# Antibody Recognition of a Polyketide Cyclase Surface

The antibody Fv in this study covered a mixed surface on a polyketide cyclase from Mycobacteriales. A helix presented polar and charged side chains beside hydrophobic ones, and neighbouring strands and loops completed the site. All structures and outcomes were computed, with a prediction rather than an assay deciding each comparison.

Target sequence: MTGPARSAREVVELYNLVVWNECNLELAGELLADNVIRHEVGATHTLTNAQAVQRVADVWRLFDSLHLALRVVIAGQDGEHVAIVYDSTMTTGDGQQTNVASIEVFRVVAGRITEVWNCGYQQGVWN

Starting design: VH: QVQLVQSGAEVKKPGASVKVSCKAFGYSFVMNLIHWVRQAPGQGLEWVGWIFGLFGKTNYAQKFQGRVTMTRDTSISTAYMELSRLRSDDTAVYYCARSHFLGLGSIIWGQGTMVTVSS VL: DIQMTQSPSSVSASVGDRVTIACRASESSYYSVNWYQQRPGKAPQLLIYAESALKSGVPSRFSGSGSGTDFTLTINSLQPEDFATYYCQQDGLDQWTFGGGTKLEIK

Modelled complex:
């Protein structure tokens, strides 16, 4: 018997609040499916697990710190889809910072993220 | 409309330096990486490096490490590439191009700047 | 570093032909692969991004495909304006890597 499976909401919260905020690549590998489809307006891109993990590492190379805050989390009744409203603060070693805000929808199957929809990123925070 | 406009053609002697500018119009400069790519006459495209508009962090191709310096001035949305100790094989068109640091949108190219190095 | 090997280096074709250009990465890539058209004296123009997505305004006769190490650009029913040089490109944060180019010439 394995322990209780993570809900879709728990998976998405860990992915954003631990993987991204702590650059936890081991946990990223655990929470991301073998293939992850990223949907953008006008394009899709399928990443392997390793590629999806490397994306986290690549973004972290641009900054000295990154802190993502979830403003809204909505779990769908189907047990698979989770929408988030978030912003993040990124800083450099010289004390400069910026903010990025977005809305994303995640699909989670069997405790792993299989798809992400994003329609863009804005500089700033949600009010 | 979104565009990158580069400074005019340069003629230099071996051993000199050149500084090419790339001014962005119509979008947020700070959210972008500005890449520099060169193309010698009749040759393919060669990546030189990038600068991150927001913070000025840089990453240079190993071939150019020690000879290239990339800077930017966010107040005028302009990136610069300076190449020192010029040689005749540095003769090329130098392009700037932008990408978004999160992968959004299309890559946009400047019109190119011809740099000629001759004695 | 990843190398991008593009083939053929040139191709002669007639208006109306179908042309396929290949690009091979030296190792499996997790970064996007893009395709550019470059007309003489002009900057490269993005045609295809993320392996297969057409940039807005690009005619549907252009298509891209591929995964892993092998990628292709296909041009269906060539038009006079399609005679140019084509480049594949991998857009990593570490660096951008370009293929050597394919010159498409009128037969």

Numbering is sequential along each chain rather than by an antibody scheme. Binder residues carry the prefix VH or VL, and unprefixed residues belong to the target.

At the outset, VH W50, VH F52, VH F55 and VH F101 gathered around the hydrophobic pair L62 and F63 at the end of the helix. Along its polar stretch, VL Y30 lay against Q51 and Q54, VL L93 met D58, and VL D94 formed a salt bridge with R61. Each trial made one change to the current lead, the best design up to that point.

## 1. VH L33Q

According to the structural model, VH L33Q left binding essentially unaffected. The leucine in CDR-H1 had no stable contact with the target, and glutamine only grazed L62. Neither side chain appeared to contribute much, and the starting design remained the current lead.

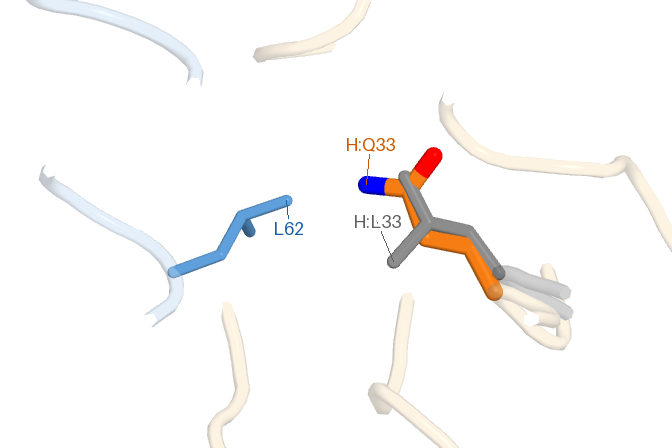
VH L33Q is shown near L62, with the old side chain in gray, the new one in orange and the target in blue. These views use one predicted model apiece and draw its polar contacts as dashes; a bond that most other predictions lack is treated as absent in the text.

## 2. VH F55L

With VH F55L, binding was predicted to be comparable. The phenylalanine in CDR-H2 had rested against F63, T92, Q96 and Q97, whereas leucine kept only F63 and T92. The ring's contacts with the glutamines therefore seemed dispensable. The change was not kept.

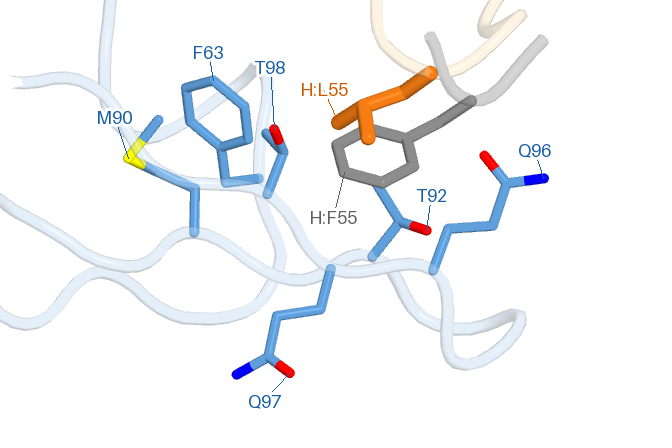
VH F55L is shown with target residues F63, M90, T92, Q96, Q97 and T98.

## 3. VH V30L

In silico, VH V30L did not appreciably alter affinity. Valine and leucine alike merely brushed Q123 from CDR-H1, so the extra carbon probably found little surface to bury. The current lead stood.

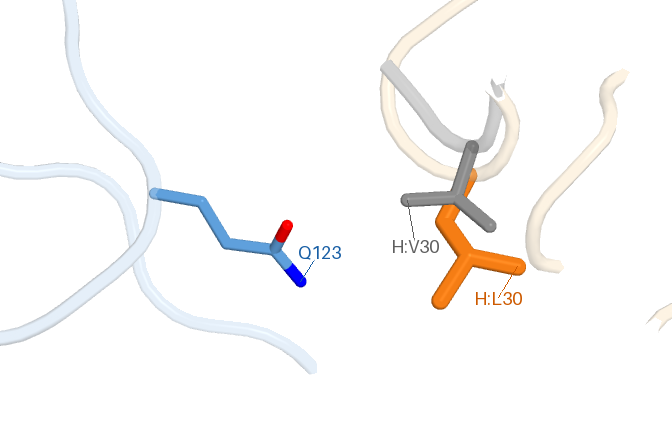
VH V30L is shown beside target residue Q123.

## 4. VL Y49I

The VL Y49I variant looked, as modelled, like neither a better nor a worse binder than the current lead. The framework tyrosine had leaned on A43, while isoleucine scarcely reached H45. Elsewhere, VH F101 gained contact with V59 and VL Y30 with A50, perhaps offsetting the loss. Tyrosine was retained.

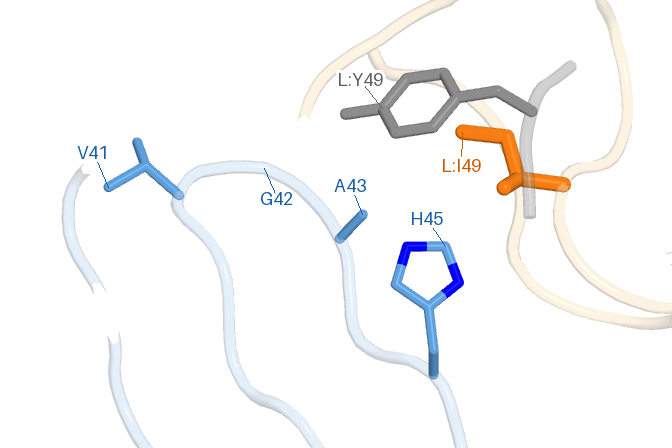
VL Y49I is shown with target residues V41, G42, A43 and H45.

## 5. VH L102I

The model indicated that VH L102I left binding much as it was. Moving the branch point of this CDR-H3 side chain preserved contact with V59 and Y121 but gave up V100. This largely hydrophobic patch seemed to accept either isomer, and leucine stayed.

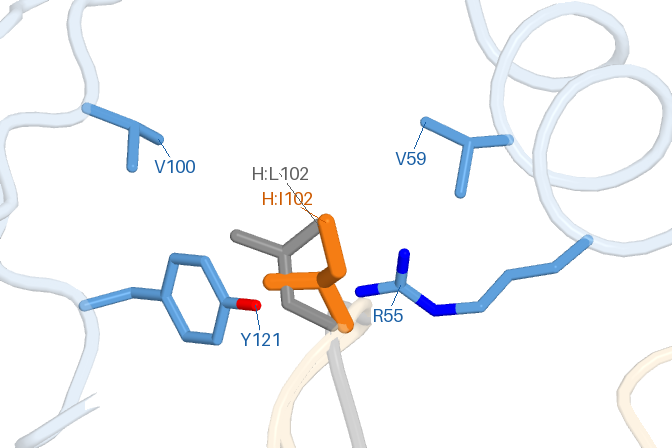
VH L102I is shown among target residues R55, V59, V100 and Y121.

## 6. VH S28T

Binding after VH S28T was expected to be comparable. Serine had made no lasting contact from this CDR-H1 position, and threonine, also a small hydroxyl-bearing residue, only skimmed Q123. The change was set aside.

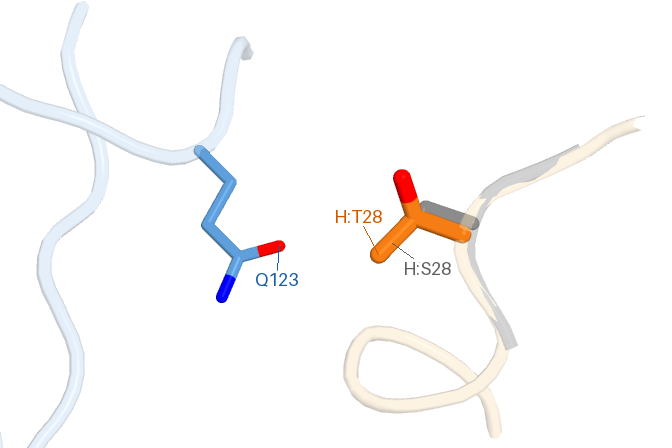
VH S28T is shown near target residue Q123.

## 7. VH F101I

VH F101I made little difference to computed affinity. The CDR-H3 phenylalanine had touched L62, F63 and V100, whereas isoleucine met V59 and L62 in a shifted pose. VH L54 now reached F63, VH L102 traded V59 for R55, VH L104 made a backbone hydrogen bond to H45, and VH F55 lost Q96. These gains and losses may have roughly cancelled, and the current lead was unchanged.

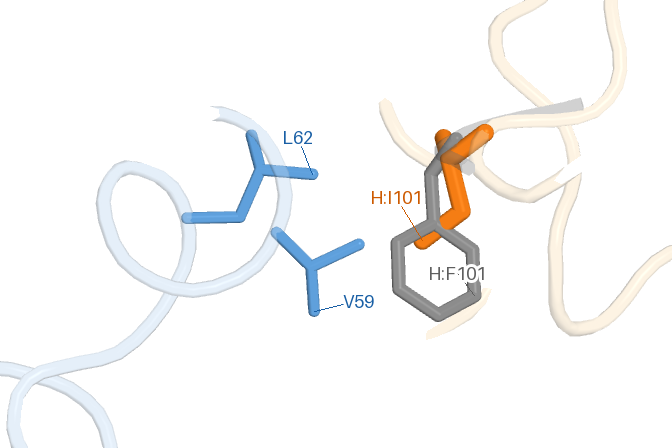
VH F101I is shown with V59 and L62, the old binder being laid onto the new pose.

## 8. VH F101W

The VH F101W variant was predicted to bind about as well as the current lead. The larger indole kept L62, F63 and V100 and added V59 and M90. The contacts did not explain why wider hydrophobic coverage brought no advantage. Phenylalanine was retained.

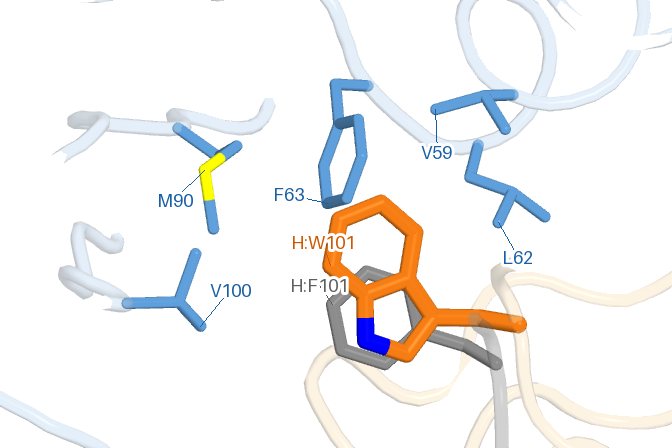
VH F101W is shown among target residues V59, L62, F63, M90 and V100.

## 9. VH F55S

According to the structural model, VH F55S greatly increased binding. Serine kept contact with T92 and relinquished F63, Q96 and Q97. However, the adjacent VH L54 settled against T92 and Q96, and VL L93 gained contact with R61.

Since leucine at VH position 55 had been neutral, removing the aromatic ring was evidently not enough. A small, polar residue may have suited this partly polar edge and left room for its neighbour to fit. The variant became the current lead.

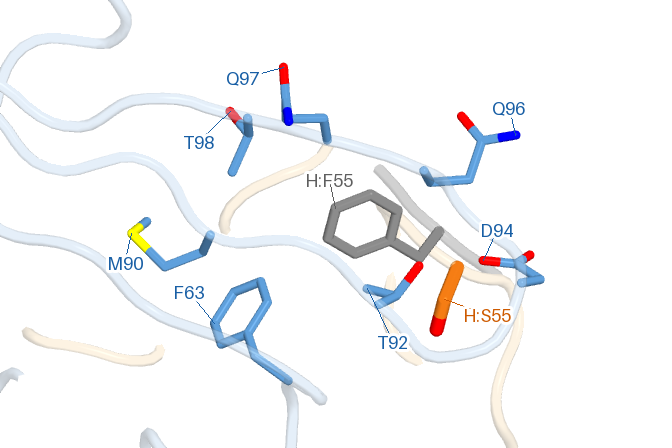
VH F55S is shown with target residues F63, M90, T92, D94, Q96, Q97 and T98.

## 10. VL Y31A

With VL Y31A, binding was predicted to be better. In the current lead, this CDR-L1 tyrosine lay against Q54. Alanine only brushed Q51, but VL A50 in CDR-L2 came into contact with H45. Removing a bulky ring plausibly let the light chain sit more comfortably on the target. The change was carried forward with VH F55S.

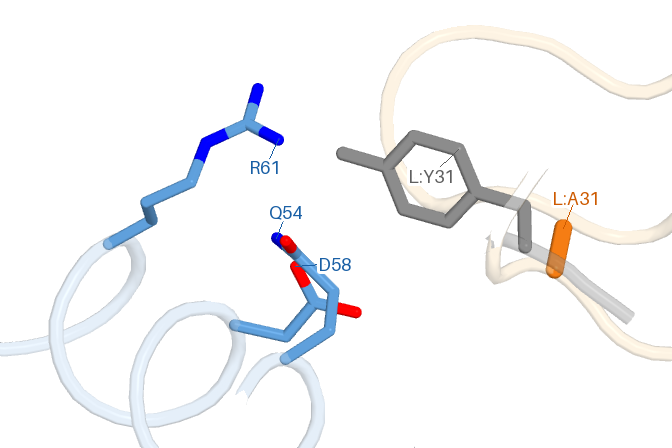
VL Y31A is shown with target residues Q54, D58 and R61.

## 11. VH L102Y

In silico, VH L102Y left affinity about the same. By this stage the leucine touched V100 and Y121 and made a backbone hydrogen bond to R55. Tyrosine preserved all of these and also reached W20 and V59. The site apparently had room for a ring without rewarding it, so leucine stayed.

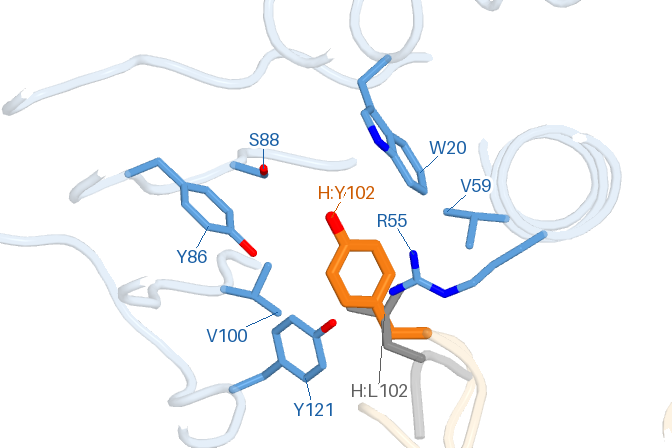
VH L102Y is shown with target residues including W20, R55, V59, V100 and Y121.

## 12. VH L104D

The VH L104D variant looked, as modelled, like a worse binder than the current lead. The CDR-H3 leucine had rested on H45, whereas aspartate found no stable partner. The backbone hydrogen bond between VH L102 and R55 disappeared, as did the contact of VL L93 with R61.

New contacts of VH L102 with V59 and VL Y30 with L47, and a hydrogen bond from VL S28 to Q51, did not compensate. Lost packing and the cost of bringing an unpaired charge near the interface were plausible causes. The change was dropped.

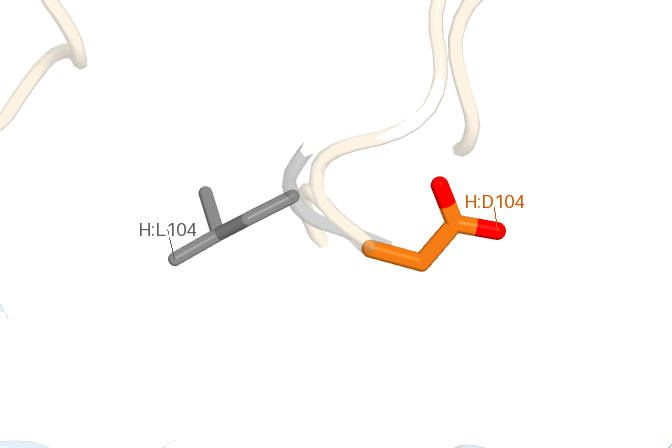
VH L104D is shown with the old binder laid onto the new pose and no target residue close enough to draw.

## 13. VL L93I

The model indicated that VL L93I sharply decreased binding. Leucine in CDR-L3 had lain across D58 and R61, while isoleucine touched D58 and L62. Elsewhere, VH L104 gained contact with E40. Branching nearer the backbone may have spoiled the fit against R61, although the contacts alone hardly explained so large an effect. Leucine was retained.

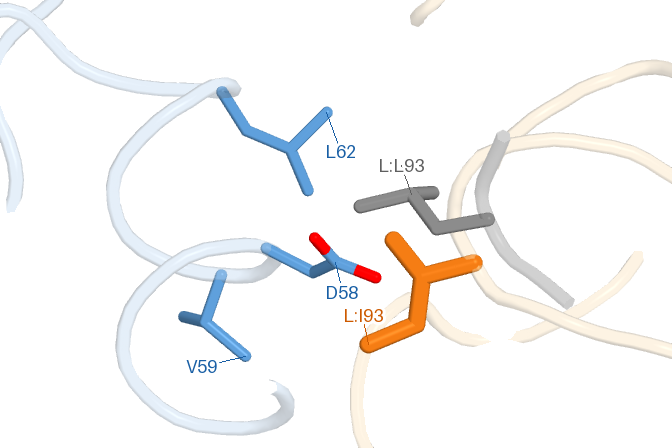
VL L93I is shown with D58, V59 and L62, the old binder being laid onto the new pose.

## 14. VL S32L

Binding after VL S32L was expected to be better. The CDR-L1 serine had no persistent contact, but leucine reached L47 on a strand and Q51 on the helix. VL A53 also met H45. The longer, nonpolar side chain probably buried surface that serine had left uncovered. The change joined VH F55S and VL Y31A in the current lead.

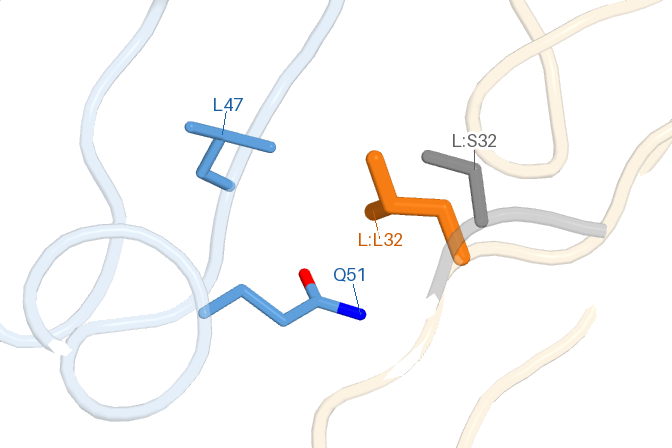
VL S32L is shown with target residues L47 and Q51.

## 15. VH M31I

VH M31I did not noticeably alter computed affinity. Methionine in CDR-H1 had touched Q123, whereas isoleucine met T98, and VL A53 lost its contact with H45. The exchange of partners seemed roughly even, and methionine stayed.

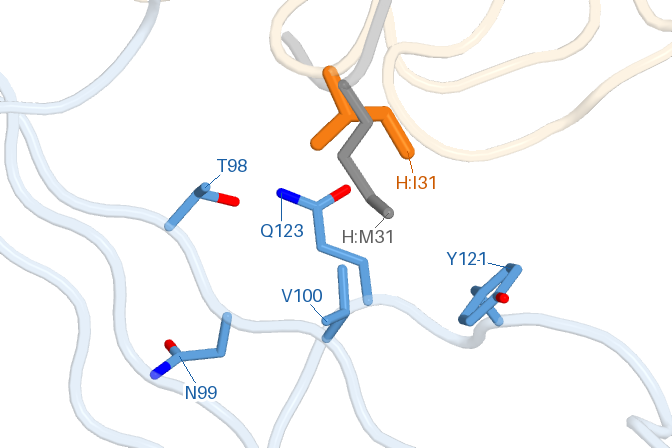
VH M31I is shown with target residues T98, N99, V100, Y121 and Q123.

## 16. VH K57Q

The VH K57Q variant was predicted to be neither a better nor a worse binder than the current lead. The CDR-H2 lysine had donated a hydrogen bond to the backbone of R61. Glutamine only grazed R61 and L62, and VL L32 lost contact with L47. The bond may have been worth little because water competes for such polar groups. The change was not kept.

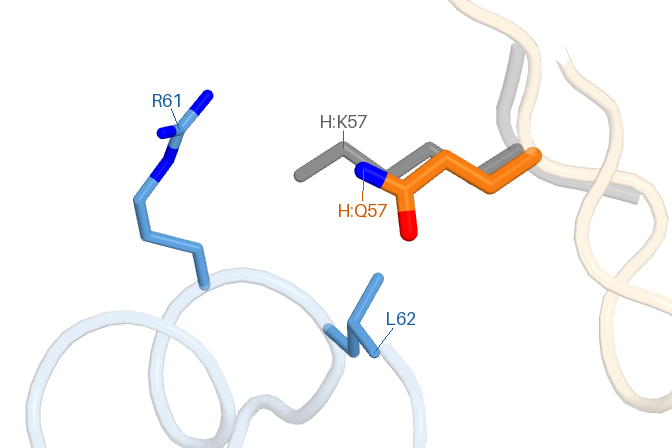
VH K57Q is shown beside target residues R61 and L62.

## 17. VL L93K

According to the structural model, VL L93K decreased binding. Lysine kept leucine's contact with D58, without forming a salt bridge, and lost the one with R61. Repulsion from the arginine may have contributed. However, uncharged isoleucine had also lost R61 and fared worse still, which pointed to fit as the shared problem. Leucine was retained.

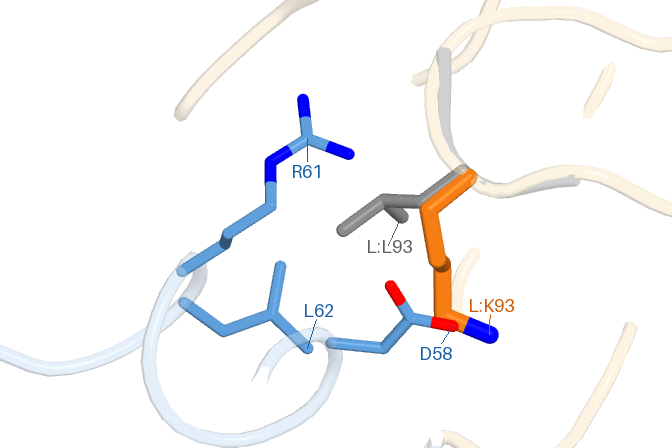
VL L93K is shown with target residues D58, R61 and L62.

## The final design

The best design overall combined VH F55S, VL Y31A and VL S32L, and was predicted to bind far better than the starting design.

Final design: VH: QVQLVQSGAEVKKPGASVKVSCKAFGYSFVMNLIHWVRQAPGQGLEWVGWIFGLSGKTNYAQKFQGRVTMTRDTSISTAYMELSRLRSDDTAVYYCARSHFLGLGSIIWGQGTMVTVSS VL: DIQMTQSPSSVSASVGDRVTIACRASESSYALVNWYQQRPGKAPQLLIYAESALKSGVPSRFSGSGSGTDFTLTINSLQPEDFATYYCQQDGLDQWTFGGGTKLEIK

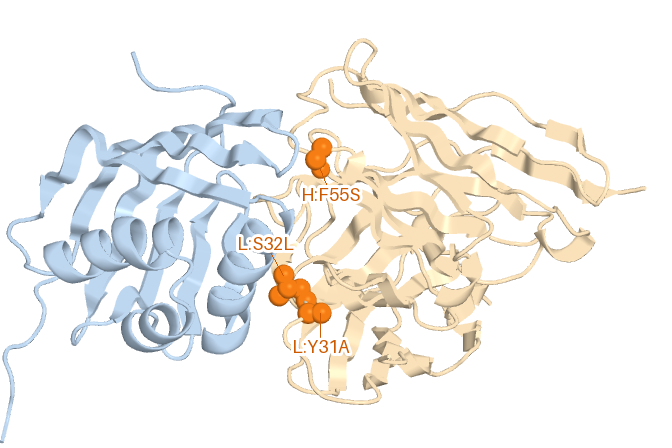
The whole final complex is shown with the target in pale blue, the binder in pale orange and the side chains that differ from the start as orange spheres.

## What the predictions favored

The confidently modelled final interface had a hydrophobic centre. VH W50 and VH F52, neither of which was varied, covered L62, and the latter also met F63. VH F101 spanned V59, L62, F63, M90 and V100, while VH L102 lay against V100 and Y121. VH positions 101 and 102 accepted both aliphatic and aromatic side chains, with no benefit from extra bulk.

Around this centre, the predictions favored small residues at VH position 55 and VL position 31, where serine and alanine outperformed aromatic rings. The serine sat beside VH L54, which covered T92 and Q96 through T98. Leucine was preferred at VL position 32 against L47 and Q51, at VH position 104 against H45, and at VL position 93 across D58 and R61, next to the salt bridge made by VL D94.

The predictions argued against aspartate at VH position 104, isoleucine or lysine at VL position 93, and the original bulky rings at VH position 55 and VL position 31. On this surface, they favored well-placed leucines and small side chains at selected positions over simply enlarging the hydrophobic centre.